Designing a minibinder against a peptidylprolyl isomerase

The target is a eukaryotic peptidylprolyl isomerase, a type of enzyme that interconverts the cis and trans forms of peptide bonds preceding proline.

Target sequence: MSAFDTRELCRESENESYGVEQNFPVTVHATGLVRDTKTKFWSTKDPGQEPFTYTAGGGVIKGWDYGARGMRRGEIRGLRIPAGEGYGPRGFPSWGIPPDADLLFEIEVLDIKRNGLPI

Starting design, an 86-residue minibinder: EIKLRPNSSSSNELILERGGKTYRVKIEMGEELEMILVTLYEGDKVIYKMQLPRNKFPLDKDGKIIDPEKLRKEIFKRLEKFFKSQ

The predicted pose of the binder on its target:
């Protein structure tokens, strides 16, 4: 077997520098509110919910995906998401998200996987 | 303890039965949001909200779930956890 990647020999320092990056799995706590009313429409911290795992680059609304990039493990970030990067002109009324709603999201990165395969 | 069955009156809903009581489980794809949004109703009241990343439940070219049993199992697991947390 040929030596192929010496970066695996520097795990400790590289792990601490890792941020949310496209094509890698990330697990978060997330809480979403409608900006104008401050009404919570969904949270991973509510009873019966669990942390949310996704592969960065998709699988969530655009404003969340864009705003979470570069976040490090343990970091908490507040995002202001314009409607065009959220639920758009239709909203999602059954969850109390009106048309053209700007959103606030609080994201906490719990874990970042660099060994996961891109989807 | 919980049982899920199709709602013959609505193709995007399941019926959840628990302890002699019935609930509606509505499954909606976000428009261009690439998420699956699942809502649990007791009558007209929303009592639980679930988001799932759609890229874990890929669609075919006609927009249908390729592996619907996988999605059903995930929904079942989360609903079971929700009711235990009550």
């Amino acid at each position: 077997m040929s030596a192929f990647d010496t970066r695996e020999l520097c795990r400790e320092s590289e792990n601490e520098s890792y941020g949310v990056e496209q094509n890698f799995p990330v697990t978060v706590h997330a809480t979403g509110l409608v900006r104008d009313t401050k009404t919570k429409f969904w949270s991973t911290k509510d009873p019966g919910q669990e942390p949310f795992t996704y592969t960065a680059g998709g699988g969530v609304i655009k404003g969340w995906d864009y705003g979470a990039r570069g976040m490090r493990r343990g970091e908490i970030r507040g995002l202001r998401i314009p409607a065009g990067e959220g639920y758009g002109p239709r909203g999602f009324p059954s969850w109390g998200i009106p048309p053209d709603a700007d959103l606030l999201f609080e994201i906490e990165v719990l874990d970042i996987k660099r060994n996961g395969l891109p989807i | 303890e919980i049982k899920l069955r199709p709602n013959s009156s609505s193709s995007n809903e399941l019926i959840l039965e628990r302890g002699g009581k019935t609930y509606r489980v509505k499954i909606e794809m976000g428009e261009e949001l690439e998420m699956i949004l699942v809502t649990l109703y007791e009558g007209d009241k929303v009592i639980y909200k679930m988001q799932l990343p759609r890229n874990k439940f890929p669609l075919d070219k006609d927009g249908k779930i390729i592996d619907p049993e996988k999605l059903r199992k995930e929904i079942f697991k989360r609903l079971e956890k929700f009711f235990k947390s009550q």

The site is rich in aromatic residues, including F41, W42, F52 and Y54 on strands and Y87, F92 and W95 in loops. Loops also supply a polar stretch, G48 to E50, and a nonpolar one, G59 to I61. Throughout, a letter with a number names a target residue, while "position" always refers to the binder.

All structures and binding outcomes here come from computation, not experiment. Each trial is compared with the reference, the best design so far, initially the starting design.

Problem. Binder position 33 rests against the target's I61 and Y87, while position 48 touches Q49 and hydrogen-bonds to the G48 backbone. What follows from L to M at position 33 with Y to H at position 48?

Solution. Predicted binding is weaker. Methionine finds no lasting contact, and histidine still touches G48 and Q49 but lacks the hydrogen bond. Either loss could be responsible.

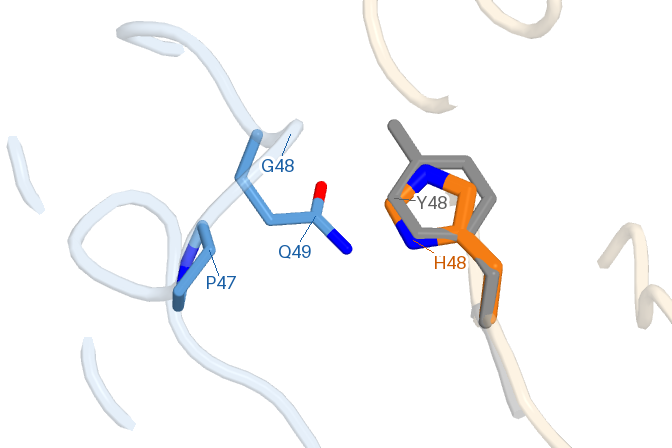
Y to H at position 48 near G48 and Q49, with the old side chain gray, the new one orange and target residues blue. Here and below, any dashes link polar atoms that lie close in one sampled model; some don't hold up in repeat predictions, and the text doesn't count them.

Problem. What about L to E at position 33 alone, in the binder loop that meets I61 and Y87?

Solution. This is a large predicted loss, and the binder cannot be placed reliably. A charge is probably unwelcome against those hydrophobic side chains.

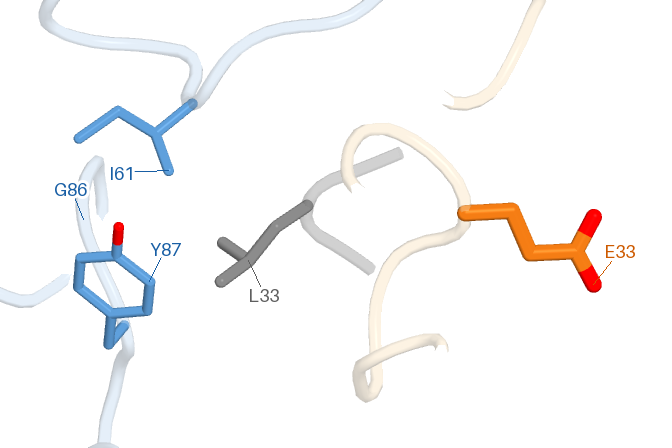
L to E at position 33, overlaid on the reference pose near I61 and Y87.

Problem. Position 74, on the binder's helix, holds a negative charge close to that of E50. What does E to P at position 74 do?

Solution. The prediction is essentially unchanged, and the reference stays. Proline makes no stable contact. Perhaps the repulsion is minor, or proline's cost to the helix offsets its removal.

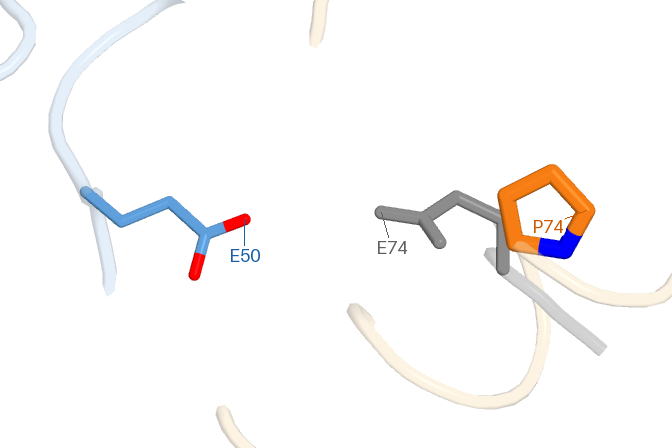
E to P at position 74, near E50.

Problem. The lysine at position 49 lies against W95, hydrogen-bonds to the F41 backbone and bonds through its own backbone to Q49. Position 82 touches G48. How does K to H at position 49 with F to T at position 82 fare?

Solution. It comes out far behind in the prediction, with an uncertain binding geometry. Histidine may lack lysine's reach, though the second substitution could also matter.

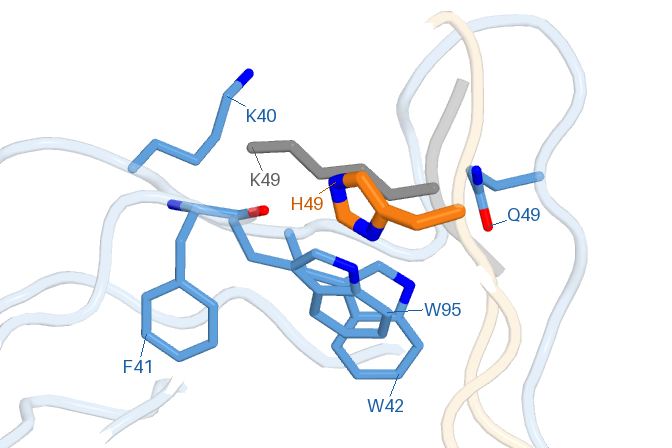
K to H at position 49, near F41, Q49 and W95.

Problem. Take K to I at position 49, again beside F41, Q49 and W95, with L to I at position 52, which grazes the target's F52. What happens?

Solution. Predicted binding is much weaker, and no dependable placement emerges. Isoleucine's side chain cannot hydrogen-bond to F41, a plausible cause that this pair does not isolate.

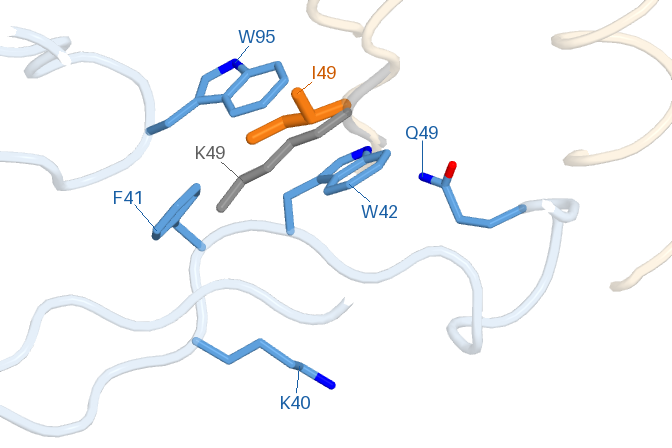
K to I at position 49, overlaid on the reference pose near F41, Q49 and W95.

Problem. What comes of L to W at position 33, against I61 and Y87, with Y to Q at position 48, against G48 and Q49?

Solution. The predicted effect is negative. Tryptophan holds no steady contact, glutamine bonds to Q49 instead of G48, and position 85 also loses its bond to G48. The grip on both patches seems looser.

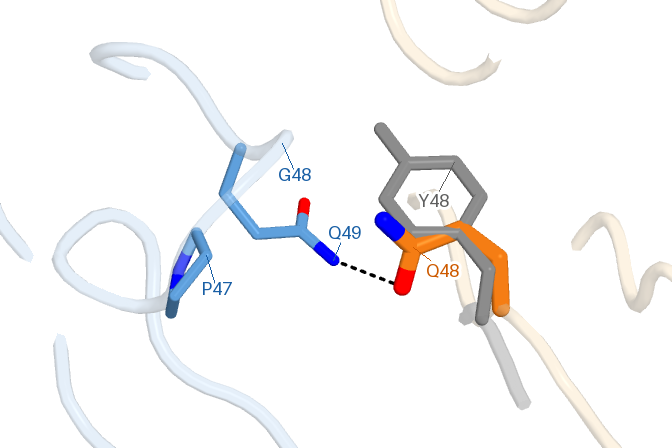
Y to Q at position 48, near G48 and Q49.

Problem. Position 51 lies against W42 and W95, and position 49 engages F41, Q49 and W95. How do K to L at position 49 and Q to V at position 51 suit these largely aromatic surroundings?

Solution. By the model, the variant is far less likely to bind, and its placement is doubtful. Hydrophobicity apparently cannot replace the length and polar tip of one or both original residues.

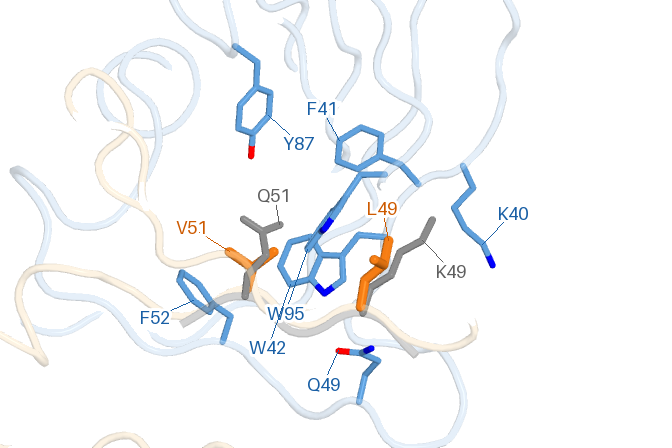
K to L at position 49 and Q to V at position 51, near F41, W42 and W95.

Problem. Position 39 hydrogen-bonds to W95, and position 48 covers G48 and Q49. What is the effect of T to F at position 39 with Y to S at position 48?

Solution. The predicted loss is large, leaving no trustworthy arrangement. Phenylalanine may crowd W95, and serine may be too small to cover the target loop.

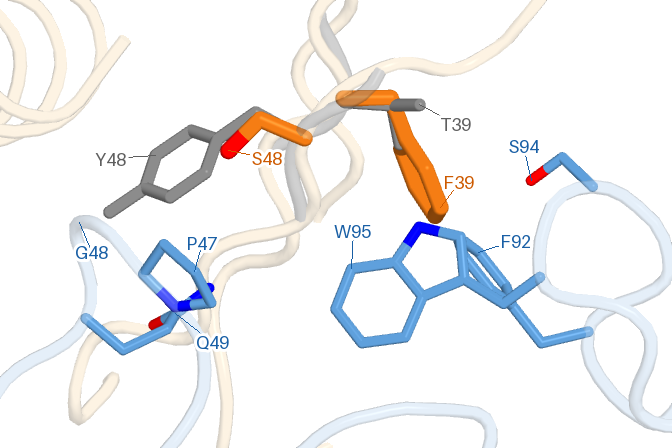
Y to S at position 48 and T to F at position 39, overlaid on the reference pose near G48, Q49 and W95.

Problem. Consider E to Y at position 28, which touches F92, with Q to R at position 51, beside W42 and W95. Which way does the prediction move?

Solution. Predicted binding is far weaker, and the new contacts are unresolved. Arginine may be too long or too charged for this aromatic patch, but tyrosine's share is unknown.

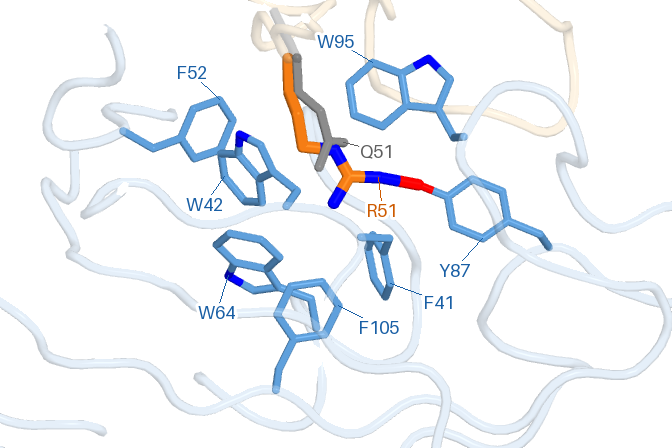
Q to R at position 51, near W42, F52 and W95.

Problem. Position 34 touches G59, and position 37 leans on F92 and W95. What do E to Y at position 34 and L to I at position 37 bring?

Solution. They bring a predicted loss, with the binder's placement unsettled. Added bulk near G59 or altered branching near the rings might contribute, but there are no reliable contacts to judge by.

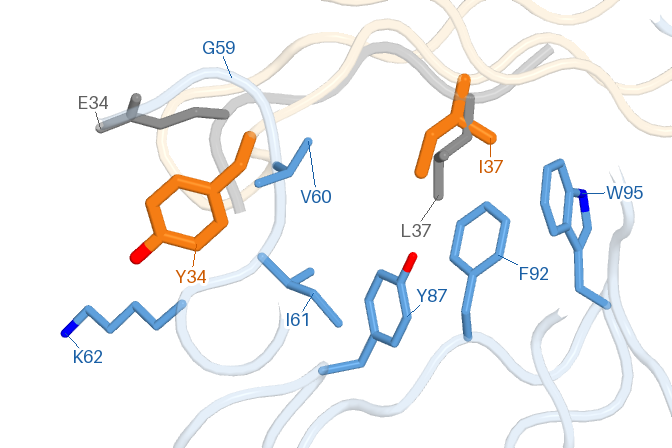
E to Y at position 34 and L to I at position 37, near G59, F92 and W95.

Problem. Position 81 forms a salt bridge with E50 and hydrogen-bonds to the Q49 backbone. What if K to E at position 81 accompanies E to N at position 34, next to G59?

Solution. The predicted effect is strongly negative, with no convincing complex. The reversed charge probably repels E50, although asparagine may share the blame.

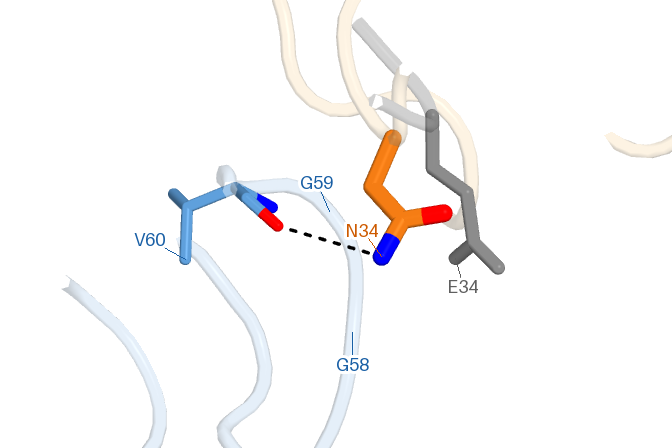
E to N at position 34, near G58, G59 and V60.

Problem. How about T to I at position 39, the hydrogen-bond partner of W95, with K to Y at position 56, which only brushes T53?

Solution. The pair comes out behind in the prediction. Tyrosine meets Y54 and hydrogen-bonds to T55, while isoleucine touches W95 without bonding to it. That lost bond may outweigh the added contacts.

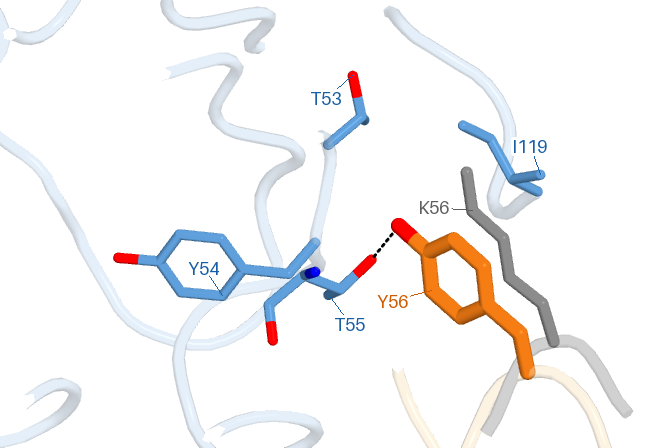
K to Y at position 56, near T53, Y54 and T55.

Problem. The loop glycine at position 30 has no regular partner on the target. What does G to I at position 30 do?

Solution. It gives a predicted gain and becomes the reference. Isoleucine settles against F92 and position 32 gains a salt bridge with R90, though position 82 leaves G48. The benefit may come from covering the ring or from restraining a flexible loop.

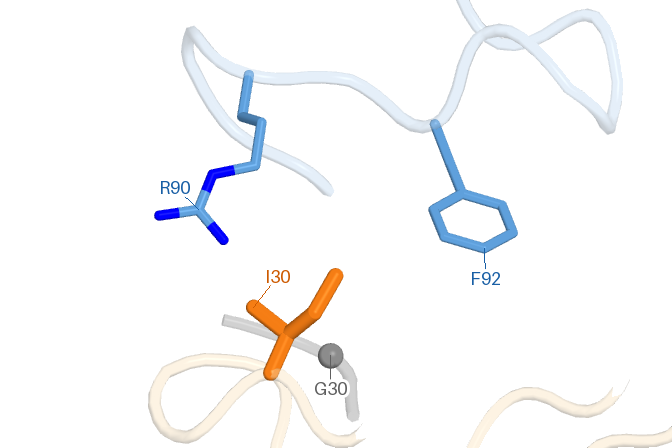
G to I at position 30, near R90 and F92.

Problem. In this reference, position 51 touches W42 and W95 and hydrogen-bonds to Y87. What follows from Q to D at position 51?

Solution. The design is much less likely to bind, by the model, and has no well-defined placement. Aspartate is shorter, and burying its charge among aromatic rings is probably costly.

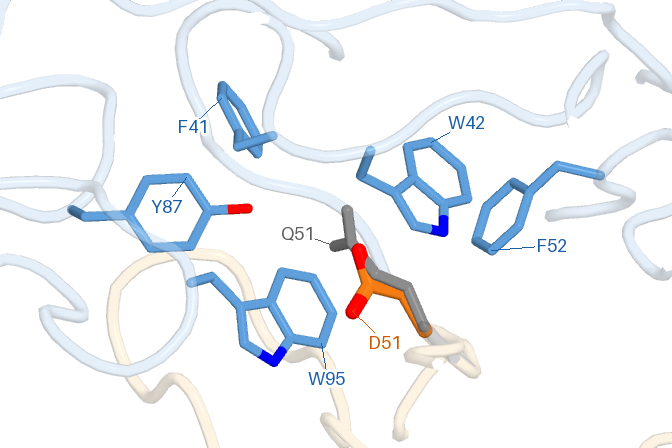
Q to D at position 51, overlaid on the reference pose near W42, Y87 and W95.

Problem. What happens with I to P at position 30, which contacts F92, and E to L at position 74, near the like charge of E50?

Solution. Predicted binding is stronger, and both substitutions enter the reference. Neither new residue touches the target consistently, so contacts do not explain this. Proline may stiffen the loop, and leucine may remove repulsion while suiting the helix better than the proline tried at position 74.

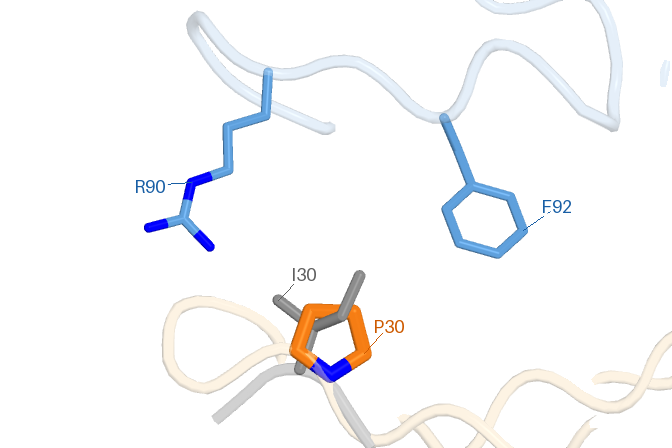
I to P at position 30, near R90 and F92.

Problem. Position 48 still lies over G48 and Q49, and position 55 skims G58 and G59. How does Y to K at position 48 with N to T at position 55 compare?

Solution. It falls far behind in the prediction. Lysine hydrogen-bonds to both G48 and Q49 but loses the ring's close fit, and threonine just reaches G59. Positions 34 and 53 stop resting on G59, and position 51 loses its bond to Y87. Hydrogen bonds alone may not replace tyrosine's broad surface.

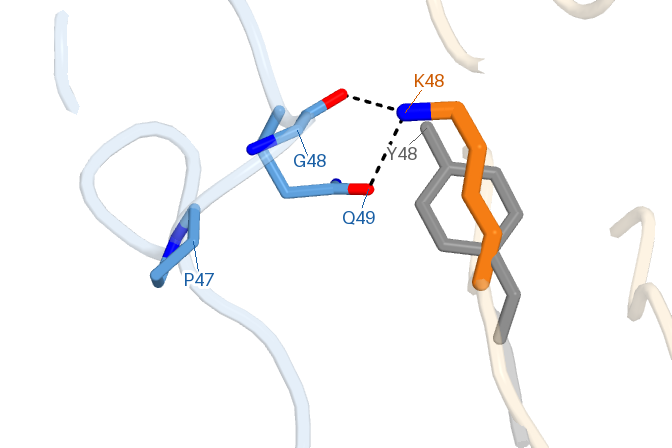
Y to K at position 48, near G48 and Q49.

Problem. Position 50 lightly touches W42 and W95, while position 53, on the same strand, sits against F52, Y54 and G59. What do M to I at position 50 and P to L at position 53 do?

Solution. The predicted effect is positive, and this becomes the reference. Isoleucine only grazes W95, and leucine keeps proline's partners. Positions 28, 30 and 49 add contacts with S94, F92 and F41 respectively, while position 51 loses Y87 and W95. Leucine may fill the patch better, and both substitutions may favor the strand.

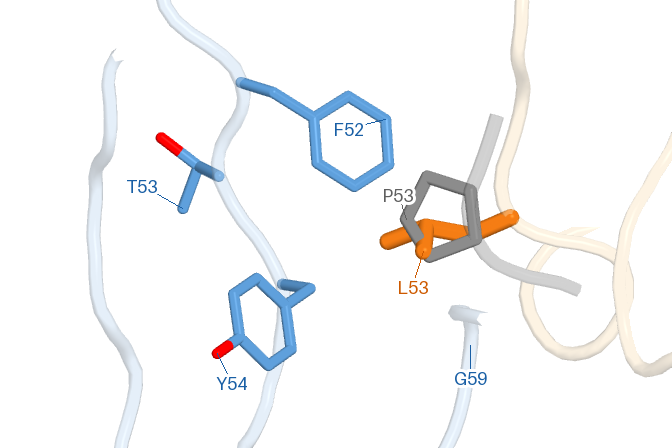
P to L at position 53, near F52, Y54 and G59.

Problem. What results from L to I at position 37, against F92 and W95, with L to D at position 53, against F52, Y54 and G59?

Solution. A large predicted loss results. Isoleucine keeps both partners, whereas aspartate gives up F52 and bonds to the T55 backbone. The contacts just gained at positions 28, 30 and 49 disappear. Charge on a hydrophobic patch is the likelier cause, though the same isoleucine appears in an earlier losing pair.

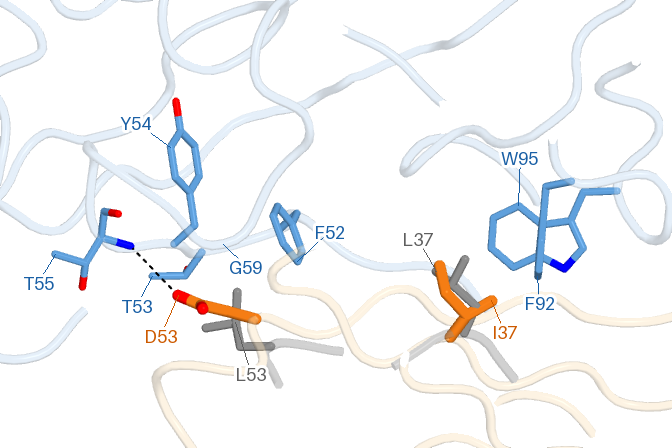
L to D at position 53 and L to I at position 37, near F52, Y54, F92 and W95.

Problem. Position 51 now meets W42 and F52, and position 53 meets F52, Y54 and G59. What about Q to I at position 51 with L to W at position 53?

Solution. Predicted binding is much weaker. Isoleucine adds W95, and tryptophan trades G59 for T55. Other contacts rearrange, with position 30 leaving F92 and position 35 leaving Y87. The bulky ring may displace the binder, or glutamine's polar tip may be missed.

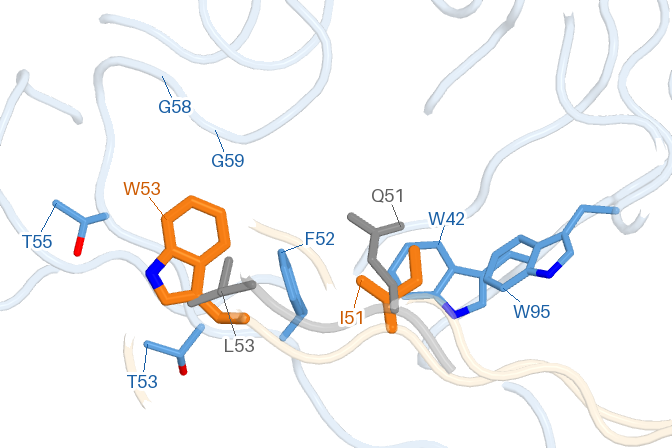
L to W at position 53 and Q to I at position 51, near W42, F52, T55 and W95.

The best design overall carries G to P at position 30, M to I at position 50, P to L at position 53 and E to L at position 74. It comes out far ahead of the start in the prediction, with a confidently modelled interface.

Final sequence: EIKLRPNSSSSNELILERGGKTYRVKIEMPEELEMILVTLYEGDKVIYKIQLLRNKFPLDKDGKIIDPEKLRKLIFKRLEKFFKSQ

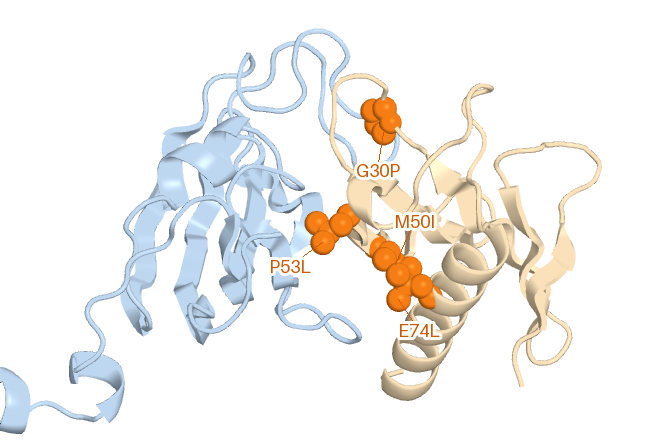
The final complex, with the target pale blue, the binder pale orange and side chains that differ from the start as orange spheres.

Against this target, the predictions favor moderately sized hydrophobic side chains on the aromatic surface: leucine at position 33 on Y87, methionine at position 35 on V60 and Y87, leucine at position 37 on F92 and W95, and leucine at position 53 on F52 and Y54. They also favor isoleucine or proline over glycine at position 30.

Around these, the predictions favor keeping threonine at position 39 for W95, tyrosine at position 48 for G48 and Q49, lysine at position 49 for F41 and W95, and glutamine at position 51 for W42 and F52. Positive side chains at positions 78 and 81 pair with E50. Much of this evidence comes from paired substitutions, so individual contributions remain uncertain.

The clearest thing to avoid is negative charge at positions 33 and 51, and probably at positions 53 and 81. Tryptophan at position 33 or 53 also accompanies predicted losses, so a larger hydrophobic side chain is not necessarily a better fit.